The target is MJ1564, a UPF0201 family protein from the Methanococcales. The site of interest combines a patch of helices with neighboring loops that carry several acidic side chains. The binder is a 79-residue miniprotein with three helices.

Target sequence: MEVIIKAKVKPTEDKYKVKKAILNIFPKAKLTFIEKDNEFGEWEGKTKSVEKLKELLRSQSILDAARMVLEKGMTENATKFYLNKQAAYVGAVNFDIDTHGGIFVKILADENEDIMKIIKDIAPRTKGGVIINEDELEEEEEKEDSEEIKEGHKEENNLKIKVIDNSSGD

Starting binder: QSLESLLKKYLKPFKGEPKMQRIIKRLFNKFIDDYNKILEDAEDLDEDEVEKKLKKAEKKFKYDADEVGSNYLFSKDSQ

The predicted pose of the binder on its target:
């Protein structure tokens, strides 16, 4: 796994303050400043560590939101997302798009790695604030859906939201 | 997304920074004024047109708030 990081620096911005924002989230990143033109430069770098990112996602209780972002940015062997530069400067993770250019992050899986497994490790799903085992849950859902389909209740499956379903009846 | 939650999100990076909080609140009050004017004039507009105008006003607030925050946090000024 490799993490690629890029962040633009406007001529009016202090490049070292932008570097600090990146390092607050990726402290092991090796960053090089690249001048693109007279209007701005760009920090570019790489790291193999996502441990601080994982720590912040858990301490901020935003694992489910992070999971949605990572899945939305997913390709066959990578995921891409932006981090809010202002939040990163104060040591927080925020995925909202910054109109002044965020911190671009790309996580690449190696040939022997599965990008979805990497995403699940970084941002596991939670239930009631507790991390759950998604492989077991996915197996149970597939079996349950298959049994429902064999019984012929299509419309209940279409109605959405998980029914609270007839069951309870209460 | 509620308007209150939007303001809270933009104030959060400036906890303990009363000057920046006043600036962000002023920008938000301008947005609220625009929001209310759009609703006042909505009688002559269809629902989609109203929604487009509200989204445009919200986008302007976000743009302006991001700019003042970026200038504050990432300024070359040593302070």

At the outset, the binder's third helix and the loop after it supply most of the contacts. All structures and binding outcomes here come from computation, not measurement. Each step mutates the working design, the best binder so far, and is judged against it.

## Step 1: Positions 69 and 75

Q: Binder Gly69 grazes target Gln86, and the backbone of Ser75 hydrogen-bonds to target Lys17. What do G69L and S75Y do?

A: The variant is predicted to bind more weakly, with no reliable pose. Both mutations add bulk, so crowding is one possibility.

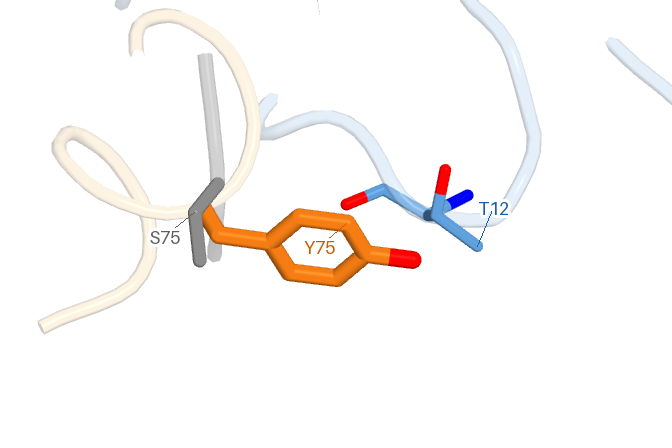
S75Y near target Thr12, overlaid on the earlier pose, with the old side chain gray, the new one orange and target residues blue. Dashes in these pictures mark polar contacts in a single prediction; only those that persist from model to model count as bonds in the text.

## Step 2: Positions 66 and 74

Q: Binder Asp66 hydrogen-bonds to target Gln86, Thr99 and His100, close to the like-charged Asp98. Phe74 nestles among target residues including Val18, Ala21 and Tyr89. How do D66R and F74M fare?

A: The pair is computed to be unfavorable, and its placement is uncertain. Methionine may fill the pocket less well than a flat ring, though arginine could also be responsible.

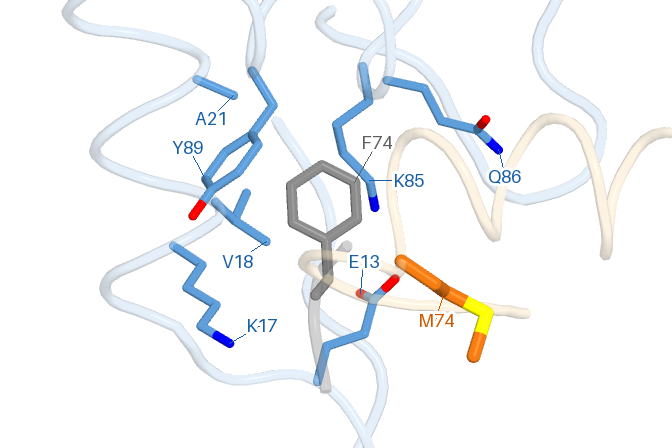
F74M overlaid on the earlier pose, among target Val18, Ala21 and Tyr89.

## Step 3: Positions 9 and 74

Q: Binder Lys9, in the first helix, forms a salt bridge with target Asp96. What if K9A is combined with F74T at the pocket?

A: The modelled interaction gets weaker, with no dependable pose. Alanine cannot form the bridge and threonine is much smaller than phenylalanine; either loss could matter.

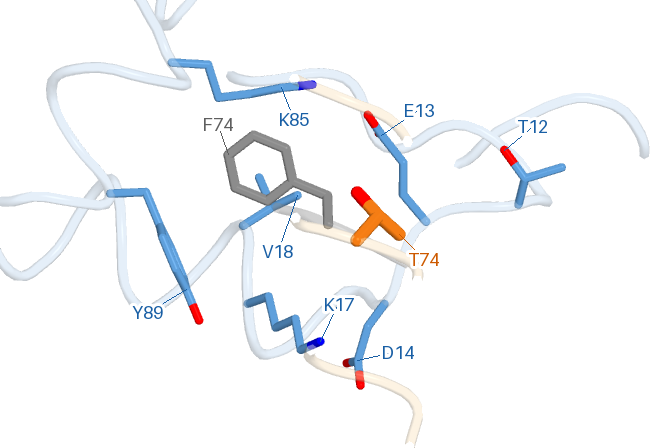
F74T overlaid on the earlier pose, near target Lys17, Val18 and Tyr89.

## Step 4: Positions 67 and 76

Q: Binder Glu67 rests against target His100. Lys76 hydrogen-bonds to the backbone of target Pro11 and lies along Thr12, Glu13 and Asp14. What follows from the charge reversals E67K and K76D?

A: They are predicted to weaken binding, and the pose is unresolved. Aspartate at 76 would face an acidic loop, so repulsion is plausible.

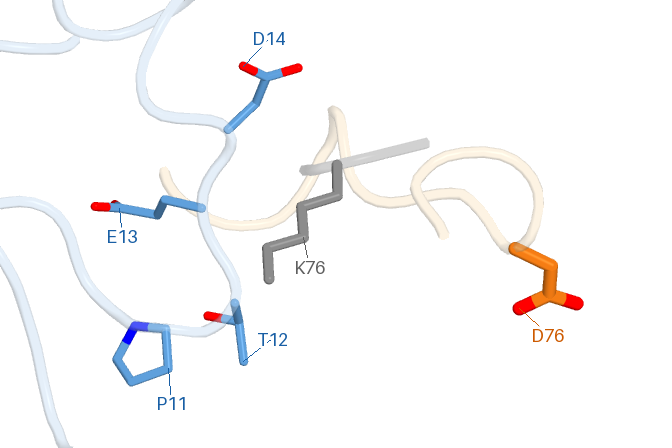
K76D overlaid on the earlier pose, beside target Pro11 through Asp14.

## Step 5: Positions 13, 69, 70 and 76

Q: Binder Pro13 and Gly69 brush target Val90 and Gln86, respectively. Ser70 hydrogen-bonds to target Glu13, and Lys76 follows the same loop. What about P13S, G69H, S70Y and K76R?

A: This variant is predicted to bind worse and has no trustworthy pose. Rings at 69 and 70 may be too large, but no single mutation can be blamed.

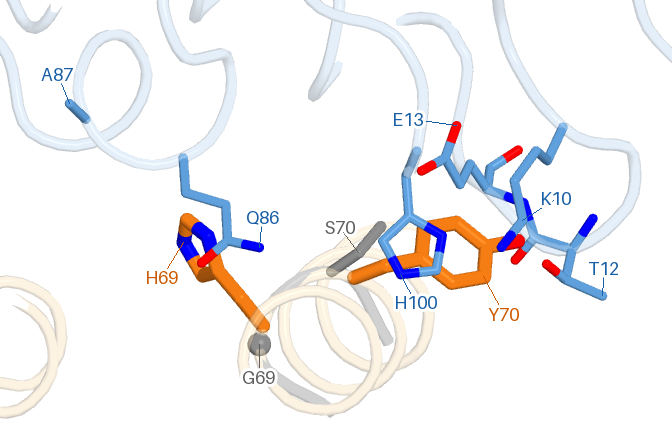
S70Y and G69H overlaid on the earlier pose, near target Glu13, Gln86 and His100.

## Step 6: Positions 14 and 74

Q: Binder Phe14, in a loop, only skims target Gln86, while Phe74 fills its pocket. What happens with F14L and F74M?

A: Predicted binding is weaker, with no clear placement. Every replacement of Phe74 so far accompanies a setback, suggesting that the ring matters, although each came with another mutation.

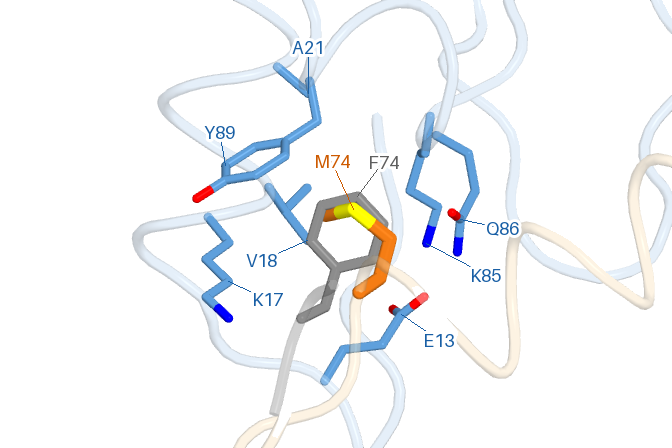
F74M among target Val18, Ala21, Lys85 and Tyr89.

## Step 7: Positions 62 and 66

Q: Binder Lys62, in the third helix, has no lasting target contact, and Asp66 sits near target Asp98. What do K62S and D66N bring?

A: The variant is predicted to bind more tightly and becomes the working design. Asn66 keeps hydrogen bonds to target Thr99, which binder Glu67 now also reaches, while Ser62 makes no steady contact. A neutral amide probably relieves repulsion from Asp98, though neither mutation is tested alone.

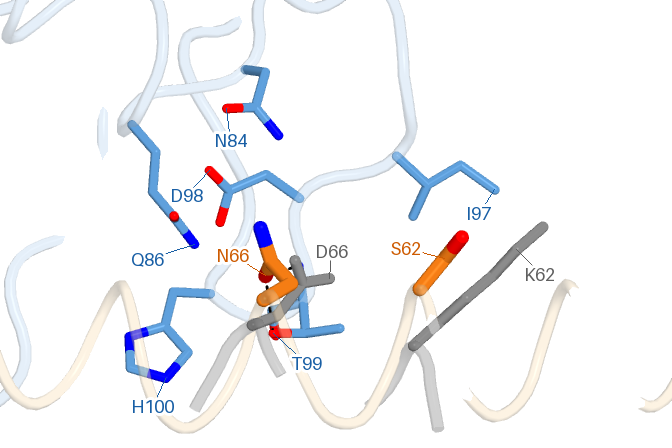
D66N and K62S near target Gln86, Asp98 and Thr99.

## Step 8: Positions 10 and 76

Q: Binder Tyr10 lightly touches target Asp96, and Lys76 hydrogen-bonds to the backbone of target Pro11. How do Y10F and K76I compare?

A: The modelled interaction gets weaker. Ile76 still lies along the loop but loses the Pro11 bond, and Phe10 has no steady contact. Binder Asn66 trades target Thr99 for Asn84 and Gln86. Both mutations remove polar groups that may suit this acidic surface.

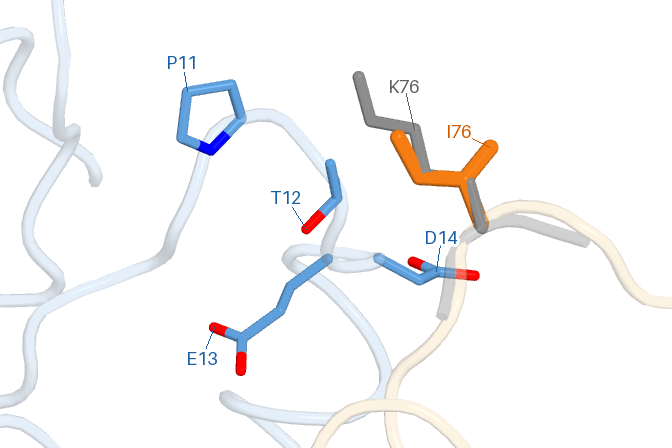
K76I beside target Pro11 through Asp14.

## Step 9: Positions 5, 9, 58 and 63

Q: Binder Ser5 and Glu58 make no steady target contact, Lys9 pairs with target Asp96, and Tyr63 leans on target Thr99. What comes of S5I, K9N, E58M and Y63H?

A: The set is predicted to bind far better, and all four mutations carry forward. The binder shifts: Asn9 meets target Asn94, Met58 packs against Ile97, His63 grazes Asp98, and Ile5 stays without steady contact.

Binder Ser62 now hydrogen-bonds to target Asp96, Asn66 leaves Thr99 for Asn84, and Glu67 gains a salt bridge with target Lys10. The gain probably reflects this new seating as a whole.

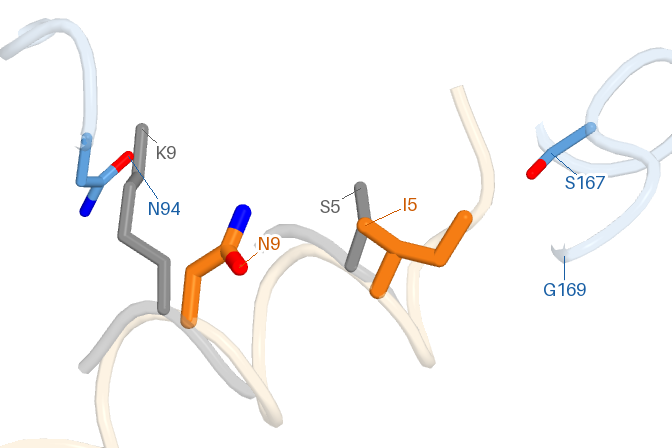
K9N and S5I with target Asn94, Ser167 and Gly169, the old binder overlaid on the new pose.

## Step 10: Positions 5, 55, 66 and 70

Q: Binder Ile5 has no steady partner, and Lys55 lies near the like-charged target Lys72. Asn66 hydrogen-bonds to target Asn84, Gln86 and Asp96, and Ser70 to Glu13. What do I5L, K55L, N66R and S70R do?

A: They are computed to be highly unfavorable, leaving no convincing pose. Despite the nearby acids, arginines may be too long to replace compact hydrogen-bonding residues.

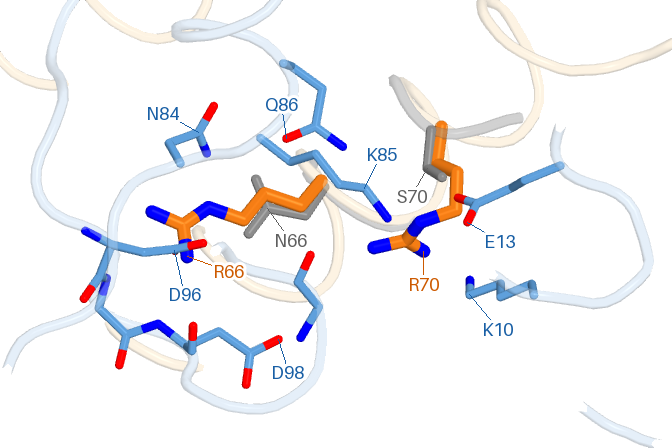
N66R and S70R overlaid on the earlier pose, near target Glu13, Asn84 and Asp96.

## Step 11: Position 12

Q: Binder Lys12, in the first helix, packs against target Ala92. What does K12I do alone?

A: It is predicted to strengthen binding and joins the working design. Ile12 lightly touches target Gln60, Ala87, Val90, Ala92 and Val93. Binder Tyr10 gains a hydrogen bond to the backbone of target Ile97, while Pro13 loses its packing on Val90. This mostly nonpolar patch likely suits isoleucine better than a charged side chain.

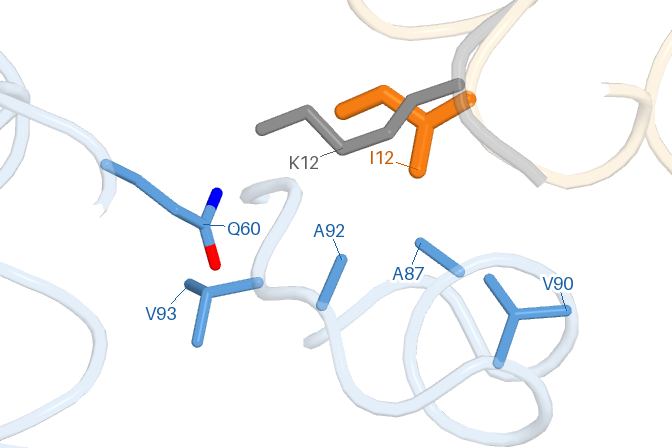
K12I near target Ala87, Val90, Ala92 and Val93, the old binder overlaid on the new pose.

## Step 12: Position 13

Q: Binder Pro13, in the adjoining loop, rests on target Gln86 and Ala87. How does P13L fare?

A: The variant is predicted to bind more weakly. Leu13 touches the same residues, but binder Tyr10 and Ser62 lose their hydrogen bonds to the target backbone. Proline's rigidity may help keep those groups aligned.

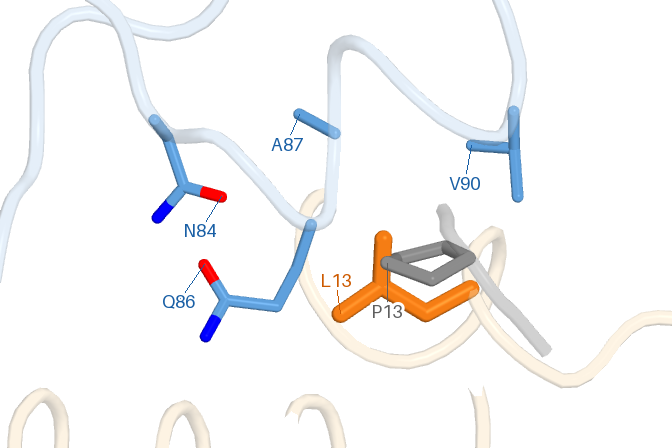
P13L beside target Gln86 and Ala87.

## Step 13: Positions 25, 62, 63 and 66

Q: Binder Lys25, in the second helix, has no steady target contact. Ser62, His63 and Asn66 hydrogen-bond around target Asp96 and Asp98. What follows from K25I, S62K, H63Y and N66D?

A: The modelled interaction gets much weaker. The pose moves, Lys62 and Tyr63 only brush target Thr99, and Asp66 again sits near Asp98. Ile25 reaches target Ile164, but binder Tyr10 loses its hydrogen bonds. Restoring three starting residues seems to undo the polar network.

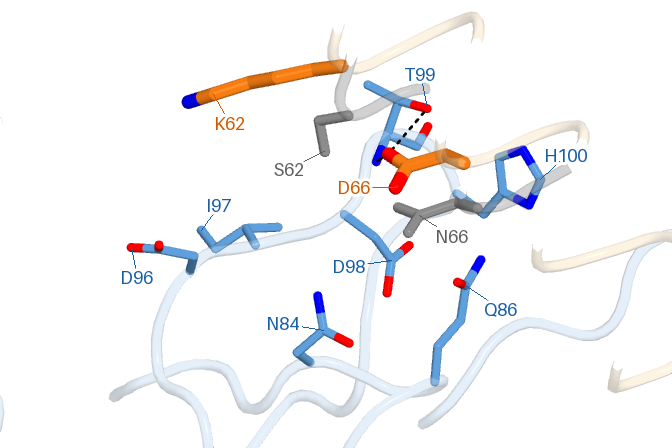
N66D and S62K near target Asp96, Asp98 and Thr99.

## Step 14: Positions 29, 39, 62 and 76

Q: Binder Asn29 and Leu39, in the second helix, lack steady target contacts. Ser62 bonds to target Asp96 and the Asp98 backbone, and Lys76 lies along Thr12 through Asp14. What about N29T, L39N, S62R and K76N?

A: The variant is predicted to bind far worse. Arg62 makes a salt bridge with target Asp96, but the binder shifts and loses the Asp98 backbone bond. Asn76 bonds to the target backbone yet gives up the packing along the loop. Thr29 and Asn39 find no partners. The new bridge apparently cannot offset the other changes.

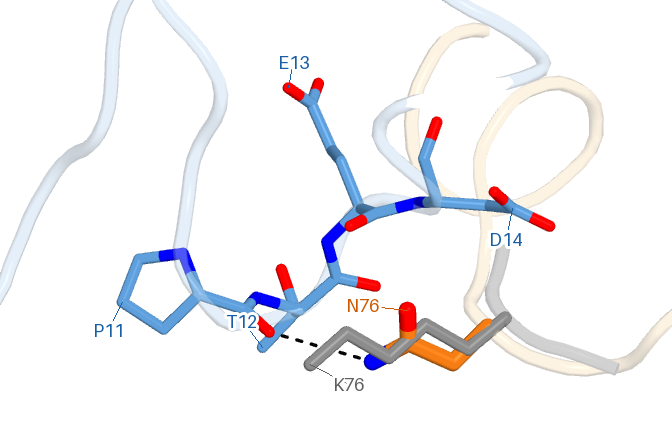
K76N beside target Pro11 through Asp14.

## Step 15: Position 62

Q: Binder Ser62 hydrogen-bonds to target Asp96 and the backbone of Asp98. What does S62D do alone?

A: It is predicted to weaken binding greatly. Asp62 keeps the backbone bond and packs on target Ile97, but places a negative charge near both aspartates. The pose shifts, and binder Tyr10 and His63 lose their hydrogen bonds. Repulsion is the likely cause.

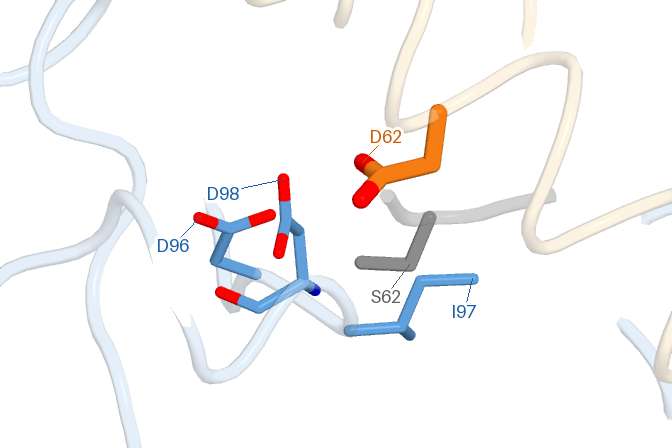
S62D beside target Asp96, Ile97 and Asp98.

## What this target wants

The best design comes from step 11 and carries S5I, K9N, K12I, E58M, K62S, Y63H and D66N. It is predicted to bind far better than the start, with a confidently modelled interface.

Final binder: QSLEILLKNYLIPFKGEPKMQRIIKRLFNKFIDDYNKILEDAEDLDEDEVEKKLKKAMKKFSHDANEVGSNYLFSKDSQ

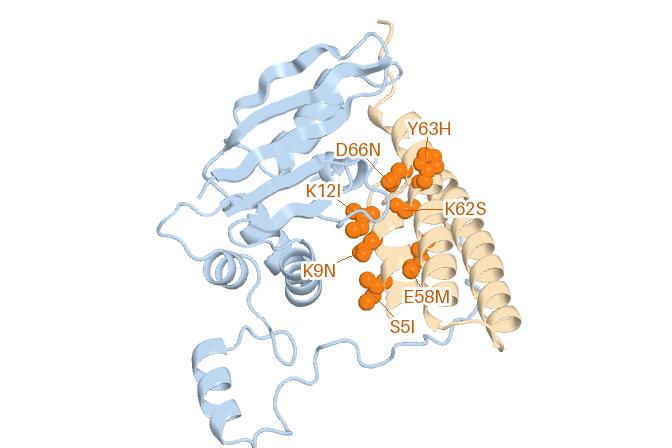
The final complex, with the target pale blue, the binder pale orange and side chains that differ from the start as orange spheres.

The predictions favor compact, neutral polar side chains facing the target's Asp96 to Asp98 loop: Ser62 and Asn66, supported by His63 and Tyr10. They also favor nonpolar Ile12 near target Val90 and Val93, with rigid Pro13 beside it.

Further along the binder, the favored design keeps Phe74 in the pocket by target Val18, Ala21 and Tyr89, with Leu73 alongside. Glu67 pairs with target Lys10, small Ser70 bonds to Glu13, and Lys76 lies along the acidic loop. None of these positions was mutated alone, so their individual importance is less certain.

The predictions argue most clearly against aspartate at 62 and leucine at 13. More tentatively, they disfavor an acid at 66, long basic side chains at 62 or 66, bulk at 69 or 70, and replacing Phe74 or Lys76.